Scientist: How does an antibody grip a mostly helical surface where small hydrophobic side chains lie among charged and polar ones? That is the problem posed by our target, an ABM domain-containing protein.

Its sequence is: MNHAIRVVAILQAKPGKAAELEAVLKAAVVPSRQEACCHEYTLHVDRENPGRFVFIETWSDMDAIERHRVTQHYGIMGAAAADLVQDKQVLLLNEVPGQ

The starting antibody Fv is: VH: QVQLQQSGPRLVRPSQTLSLTCAISGDSIDDDGHVWSWIRQSPSRGLEWLGRTVRLVRVINDYAVSVKSRITVNPDTSRNQFTLQLNSVTPEDTALYYCARQPIFPESPDQNSHYWGQGTLVTVSS VL: QSALTQPASVSGSPGQSITISCTGTSSDVGIFVAVSWYQQHPDKAPKVLLYELSGRFSGVSSRFSGSKSGNTASLTISGLQAEDQADYHCSSFASGGTEVFGGGTKLTVL

Co-folded model of the target and the binder:
């Protein structure tokens, strides 16, 4: 609990692929939320870049994230997204103490 | 009640294409909550996952590295079925072939969420 | 050649407990994250028993339980019965969400 990990995953759609990418990414939301150690898994779109999608996630620990990354739904999402994404960045974050 | 009924030839000559069909009743292949897979079993290799097809926004197919260059899995929504094609077969492709339906996510722990066809024994020989 | 290693056979007497192991590599097989167990009687398709290490499918006896230590998962069958005589397979998902199976274990009830 004190060492929960926040993940920010940023995905830029290729030109003309934003709607399809959104649908692919949305399909992973419910299955990921149902994983036992998932505390948050939400999909957002950048207000100023309608082709930039952001997952905001919270996991109990790194083991939970590693389990997530070998799930069937994660693999299917990755395969479906492979030709739709121009850029991807994933940040694994520790909360700064004392806030 | 979901049932998976397999059909296809039981003898295939080396270098030919093995083709099997899995017909679905009690469910729709258009259901985006499930994954449709082919698995085979042989004495020498045990159970071996071959590939899957799943419908999201579009059809997504994934295949095992060992057969990726030779395999195609195709859904057919009009006939509510999916097929396996395995090209350029050799005697090492002799196996009992199963089709299966699996849930996309692990939180559906009902045995009725995992359905297997009856199996088709395919022999590859001259 | 299986990415998951199981013993070829195990045996036990009625009423005993037995354990079947499933060991993966630590680098690229998620044995320590997601393991399922299947039971297969002769001439029948495999039937799923446990999912994600310890979850039990509906209708599966509580005599079947799963555990994990390091990169080895274990299926324990307590109170062995004659009908438990079957082949047992473990499976996991590898990177990219592809499924891998163990080589299988023949359980004999003596």
């Amino acid at each position: 609990m004190n060492h929960a990990i926040r993940v920010v995953a940023i995905l830029q759609a290729k030109p003309g692929k934003a709607a399809e990418l959104e649908a692919v990414l949305k399909a992973a939301v419910v299955p990921s939320r149902q994983e036992a150690c998932c505390h948050e898994y939400t999909l957002h779109v950048d207000r100023e870049n309608p082709g930039r999608f952001v997952f905001i996630e919270t996991w109990s620990d790194m083991d939970a994230i590693e389990r997530h990354r070998v799930t069937q739904h994660y693999g299917i999402m990755g395969a479906a997204a492979a030709d739709l994404v121009q850029d991807k960045q994933v940040l694994l974050l520790n909360e700064v103490p004392g806030q | 009640q979901v049932q998976l009924q397999q059909s296809g030839p039981r003898l295939v000559r080396p270098s030919q294409t093995l083709s099997l069909t899995c017909a679905i009743s009690g469910d729709s292949i258009d259901d985006d909550g499930h994954v449709w897979s082919w698995i085979r079993q042989s004495p020498s290799r045990g159970l071996e996952w071959l590939g899957r097809t799943v419908r999201l926004v579009r059809v997504i197919n994934d295949y095992a590295v060992s057969v990726k260059s030779r395999i195609t899995v195709n859904p057919d929504t009009s006939r509510n079925q999916f097929t396996l094609q395995l090209n350029s077969v050799t005697p090492e492709d002799t196996a009992l072939y199963y089709c299966a339906r699996q849930p996309i996510f692990p939180e559906s722990p009902d045995q009725n969420s995992h359905y297997w066809g009856q199996g088709t024994l395919v022999t590859v020989s001259s | 050649q299986s990415a998951l290693t199981q013993p070829a056979s195990v045996s036990g007497s009625p009423g005993q407990s037995i354990t079947i192991s499933c060991t993966g590599t630590s680098s690229d097989v998620g044995i320590f994250v997601a393991v399922s167990w299947y039971q297969q009687h002769p001439d029948k398709a495999p039937k799923v028993l446990l999912y994600e290490l310890s979850g039990r499918f509906s209708g599966v006896s509580s005599r079947f339980s799963g555990s994990k230590s390091g990169n080895t998962a274990s299926l324990t069958i307590s109170g062995l019965q004659a009908e438990d005589q079957a082949d047992y397979h473990c499976s996991s998902f590898a990177s990219g969400g592809t499924e891998v199976f163990g080589g299988g274990t023949k359980l004999t009830v003596l």

Colleague: It has to cover the nonpolar patches while giving partners to any polar groups it buries. All the structures and outcomes here are computed predictions, untested by experiment. Numbering runs sequentially along each chain, and each candidate is built on and compared with the incumbent, the best design so far.

Scientist: Heavy-chain I60, in CDR-H2, rests against target A79 and A80. What does I60M do?

Colleague: It ranks lower, with no reliable binding pose. Flexible methionine may fit those alanines less well than branched isoleucine.

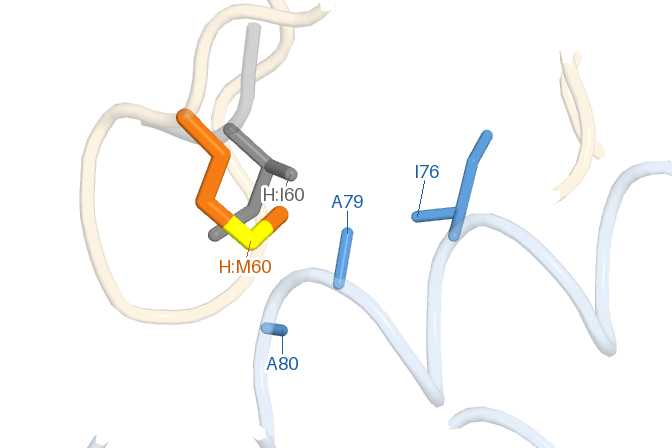
Heavy-chain I60M near target I76, A79 and A80, with the old side chain gray, the new one orange and target residues blue. The close-ups each come from a single predicted structure, whose polar contacts are dashed; the text counts only contacts that most of the models share.

Scientist: Heavy-chain R58 lies against target A80 and hydrogen-bonds to its backbone. How about R58E?

Colleague: That candidate ranks lower, and its placement is uncertain. Glutamate cannot donate that hydrogen bond, and nearby target E20 may repel it.

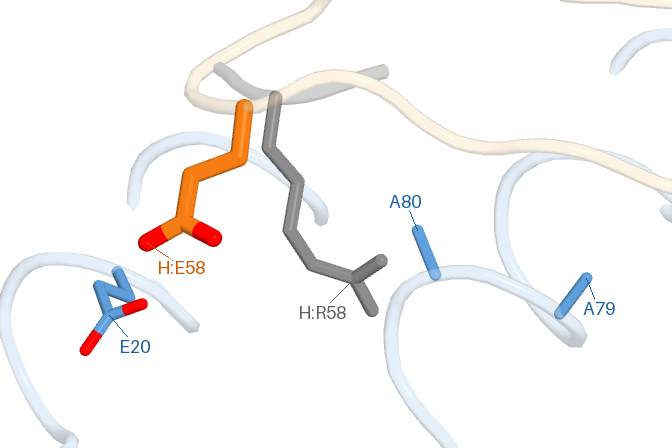
Heavy-chain R58E with target E20, A79 and A80.

Scientist: Light-chain G97, in CDR-L3, grazes target V70, T71, Q72 and G75. What happens with G97L?

Colleague: It ranks lower. No dependable pose emerges, but there may be too little room for leucine.

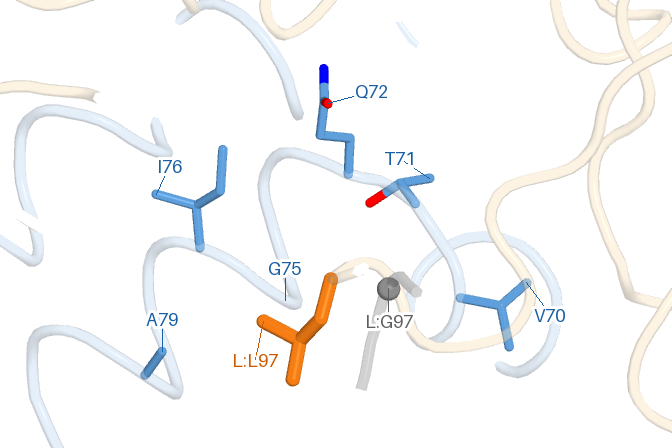
Light-chain G97L with target V70, T71, Q72 and G75.

Scientist: And heavy-chain D31I+F105G? D31 has no consistent target contact, while F105, in CDR-H3, sits on target P31.

Colleague: The pair ranks higher and becomes the incumbent. Heavy-chain I31 makes no lasting contact, and G105 only brushes target P31, Q34 and H73. Heavy-chain P106 gains contact with target Q34, while heavy-chain R58 stops packing against target A80. Glycine may let the loop settle differently, though neither mutation can be credited alone.

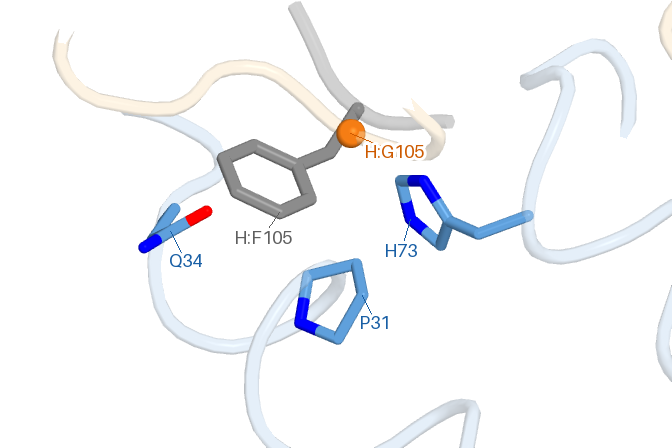
Heavy-chain F105G with target P31, Q34 and H73.

Scientist: Take heavy-chain I60L with light-chain F32I+F93T. I60 meets target A79 and A80, F32 meets target R67, and F93 meets target T71 and Q72.

Colleague: Together they rank lower. Heavy-chain L60 keeps only target A80, light-chain I32 disengages, and light-chain T93 shifts to target V70, touching it and hydrogen-bonding to its backbone. The new bond probably fails to repay the lost packing.

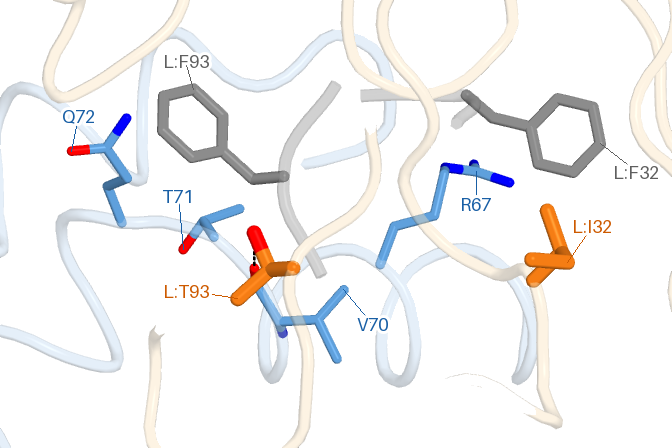
Light-chain F32I+F93T with target R67, V70, T71 and Q72.

Scientist: Heavy-chain L56 contacts target A27, I76 and A80. What if L56P accompanies light-chain F93H, at the position touching target T71 and Q72?

Colleague: The result ranks far lower and has no trustworthy pose. Proline may distort CDR-H2, and histidine is more polar than phenylalanine; either could be responsible.

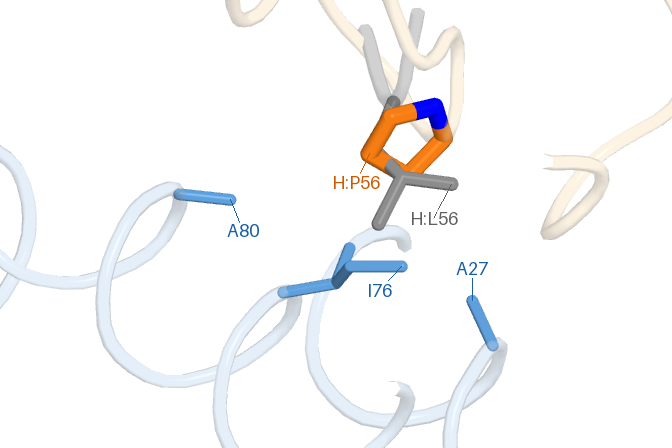
Heavy-chain L56P with target A27, I76 and A80.

Scientist: What about heavy-chain R52H+E107Y? R52 hydrogen-bonds to target Q72 and leans on target I76, while E107 skims target Q34.

Colleague: This ranks far lower, with the pose unresolved. Histidine may be too short to replace arginine, but this pair alone cannot assign blame.

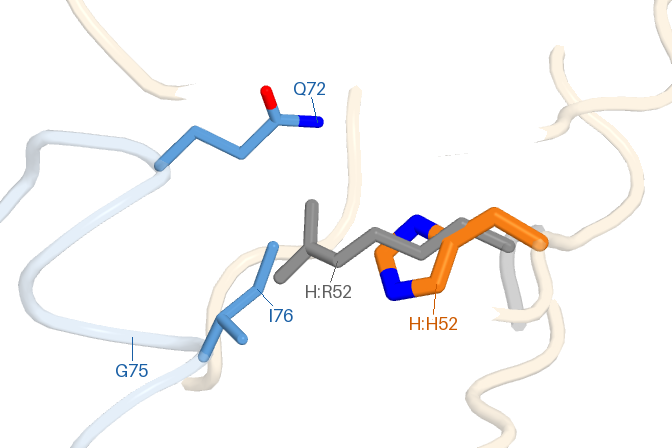
Heavy-chain R52H with target Q72, G75 and I76.

Scientist: In the incumbent, light-chain V33 has no stable contact, and F93 covers target T71 and Q72. How does V33L+F93V fare?

Colleague: It ranks lower and cannot be placed with confidence. Valine may cover less surface than the ring, although the leucine could also contribute.

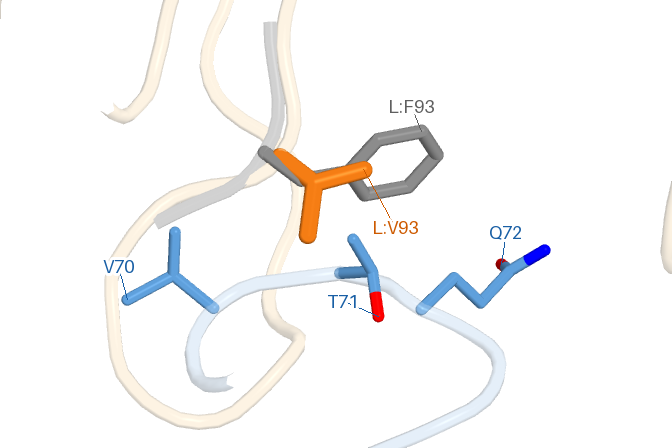
Light-chain F93V laid onto the earlier design's pose, with target V70, T71 and Q72.

Scientist: Consider heavy-chain R52Y+P106H with light-chain F93H. P106 rests on target Q34 and E35; R52 engages target Q72 and I76, and F93 target T71 and Q72.

Colleague: That combination ranks far lower, without a clear pose. Changing two partners of target Q72 along with a loop-stiffening proline plausibly disturbs too much.

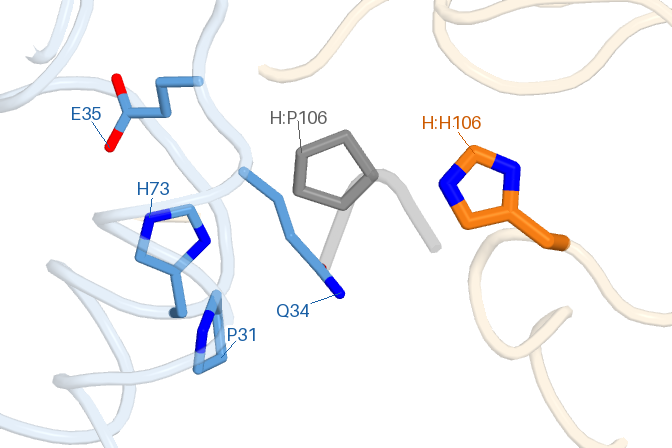
Heavy-chain P106H laid onto the earlier design's pose, with target P31, Q34, E35 and H73.

Scientist: Heavy-chain I104 touches target P31, H73 and I76. What comes of I104V with light-chain F93V, replacing the ring beside target T71 and Q72?

Colleague: A far lower rank, and no convincing pose. Both side chains shrink, so lost hydrophobic packing is a reasonable guess.

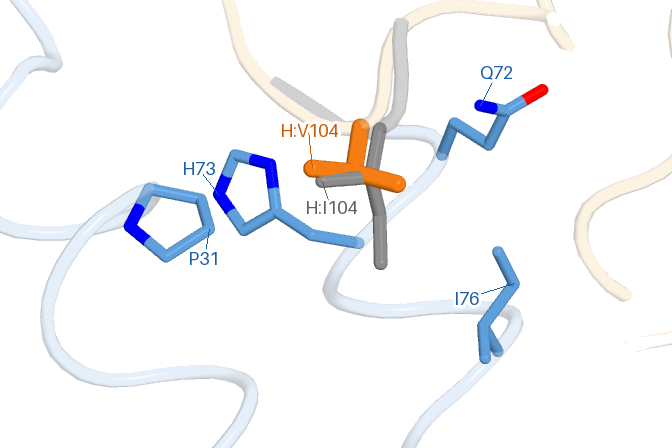
Heavy-chain I104V with target P31, Q72, H73 and I76.

Scientist: And heavy-chain R52I alone, where arginine meets target Q72 and I76?

Colleague: It ranks lower, with its contacts uncertain. Isoleucine is hydrophobic but short, which suggests that arginine's reach or hydrogen bonding matters.

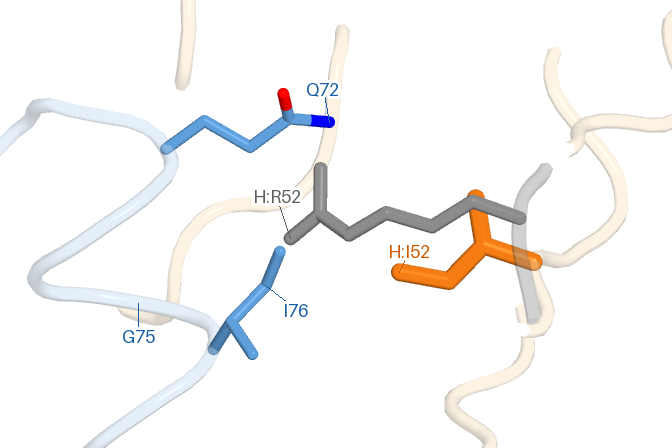
Heavy-chain R52I with target Q72, G75 and I76.

Scientist: What about heavy-chain E107Y alone, given the glutamate's faint contact with target Q34?

Colleague: It ranks about level, so the incumbent stays. The tyrosine finds no steady partner, though heavy-chain P106 picks up target P31. This points to R52H as the likelier problem in the earlier pair.

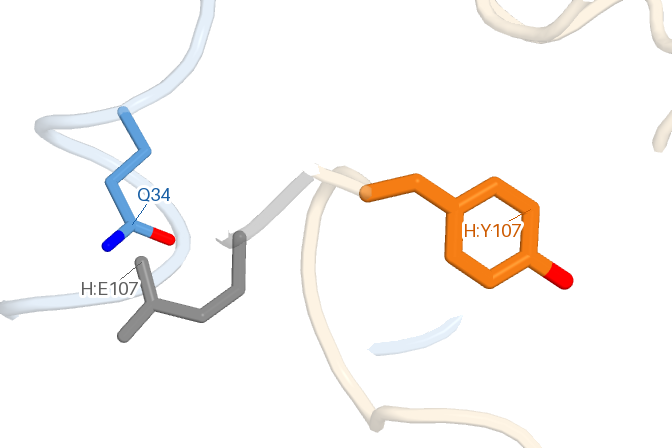
Heavy-chain E107Y with target Q34.

Scientist: How does heavy-chain I60L+I104V+P106G compare? On the target, I60 touches A79 and A80, I104 touches P31, H73 and I76, and P106 touches Q34 and E35.

Colleague: It ranks far lower, and no pose is dependable. Altering two hydrophobic contacts while loosening CDR-H3 may spoil the fit, but the effects cannot be separated.

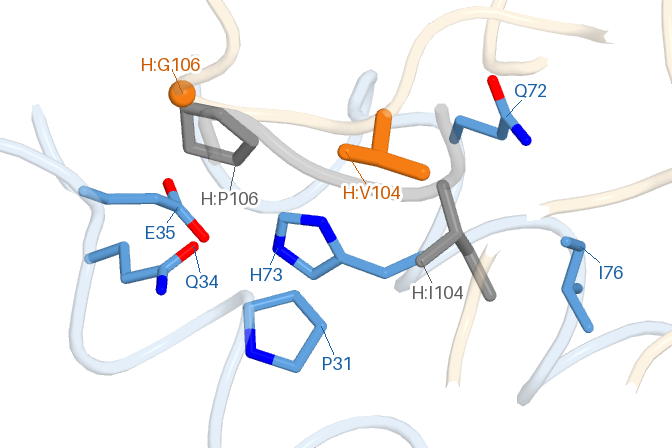
Heavy-chain I104V+P106G with target P31, Q34, E35, H73 and I76.

Scientist: Now heavy-chain L56F+R58K+Q111E. L56 sits against target A27, I76 and A80, R58 currently forms a salt bridge with target E20, and Q111 has no regular contact.

Colleague: This ranks higher, and all three mutations carry forward. Heavy-chain F56 spans target V24, A27, A28, I76 and M77. Heavy-chain K58 keeps the salt bridge, lies against target A80 and hydrogen-bonds to its backbone, while heavy-chain E111 stays unengaged. Heavy-chain V57 trades target E20 for V24, and heavy-chain I60 adds target I76. The ring may fill the space between helices while lysine secures its edge, though neither is tested alone.

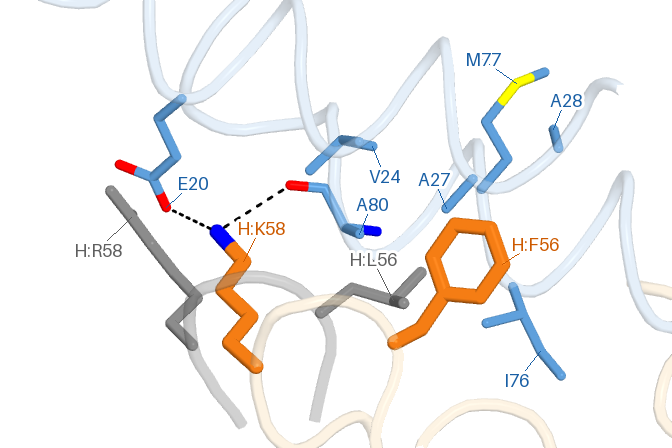
Heavy-chain L56F+R58K with target E20, V24, A27, A28, I76, M77 and A80.

Scientist: Light-chain A34, in CDR-L1, has no persistent target contact. What does A34L do?

Colleague: It ranks higher and takes over as incumbent. Leucine reaches target R67, V70 and T71, probably covering surface that alanine is too short to meet.

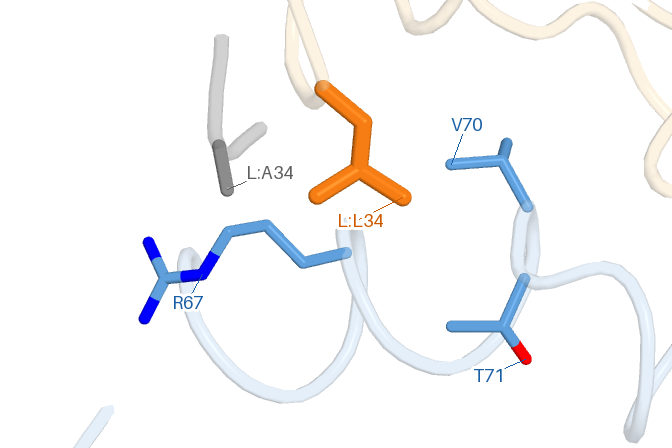
Light-chain A34L with target R67, V70 and T71.

Scientist: And light-chain V33L+G97I? V33 now rests on target R67, and G97 lightly touches target V70, T71, Q72 and G75.

Colleague: That pair ranks far lower. Light-chain L33 contacts target E66, R67 and V70, light-chain I97 only grazes target G75, and light-chain G96 gains a backbone-to-backbone hydrogen bond with target V70. These contacts do not explain the drop, though both mutated positions also figure in earlier lower-ranked candidates.

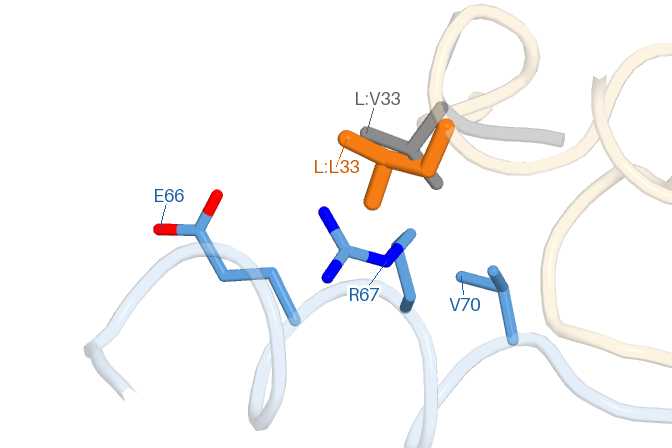
Light-chain V33L with target E66, R67 and V70.

Scientist: Light-chain F32 has no steady target contact in this incumbent. How does F32I do by itself?

Colleague: It ranks higher and is kept. Isoleucine makes no steady contact either. Light-chain V33 gains target E66, while light-chain K68 comes near target R67, a potentially repulsive pairing. A shift in CDR-L1 is possible, but the contacts give no clear explanation.

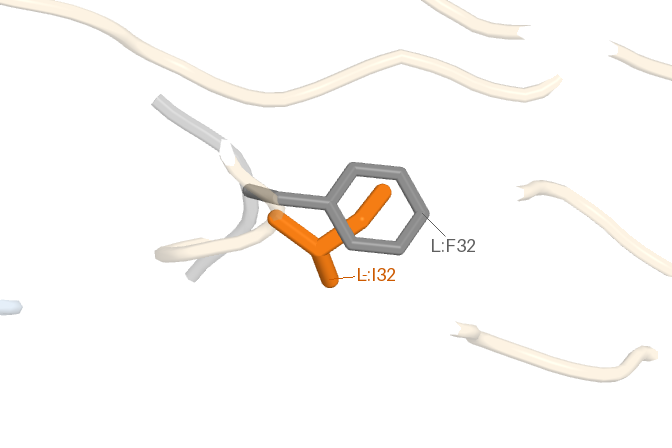
Light-chain F32I, with no target residue close enough to draw.

Scientist: Which design is best overall?

Colleague: That one, carrying heavy-chain D31I+L56F+R58K+F105G+Q111E and light-chain F32I+A34L. It ranks far higher than the start, and its interface is predicted with confidence.

Its sequence is: VH: QVQLQQSGPRLVRPSQTLSLTCAISGDSIDIDGHVWSWIRQSPSRGLEWLGRTVRFVKVINDYAVSVKSRITVNPDTSRNQFTLQLNSVTPEDTALYYCARQPIGPESPDENSHYWGQGTLVTVSS VL: QSALTQPASVSGSPGQSITISCTGTSSDVGIIVLVSWYQQHPDKAPKVLLYELSGRFSGVSSRFSGSKSGNTASLTISGLQAEDQADYHCSSFASGGTEVFGGGTKLTVL

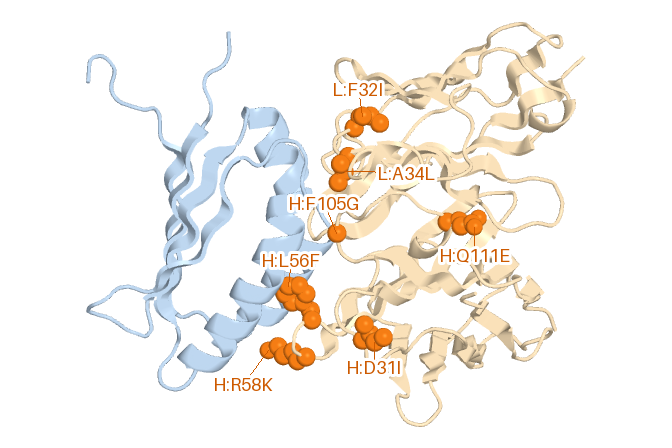
The whole final complex, with the target pale blue, the binder pale orange and side chains that differ from the start as orange spheres.

Scientist: So what does this target want from a binder?

Colleague: The predictions favor hydrophobic cover around target I76 and the neighboring helix: an aromatic ring at heavy-chain 56, valines at 54 and 57, and isoleucines at 60 and 104. At the edge, they favor a positive hydrogen-bond donor at heavy-chain 58, facing target E20 and the A80 backbone.

In the best design, target Q72 hydrogen-bonds with heavy-chain Q102 and the backbone of heavy-chain P103, with light-chain F93 alongside. Heavy-chain R52 lies against target I76, and heavy-chain P106, following a glycine, covers target P31, Q34 and E35. Leucine at light-chain 34 extends the packing over target R67, V70 and T71, and isoleucine is preferred to phenylalanine at light-chain 32 in this setting.

The predictions disfavor glutamate at heavy-chain 58, methionine at 60, replacing heavy-chain R52, and bulk at light-chain G97. Replacing light-chain V33 or F93, or heavy-chain I104 or P106, also looks risky, as does proline at heavy-chain 56, although that evidence comes only from combined mutations.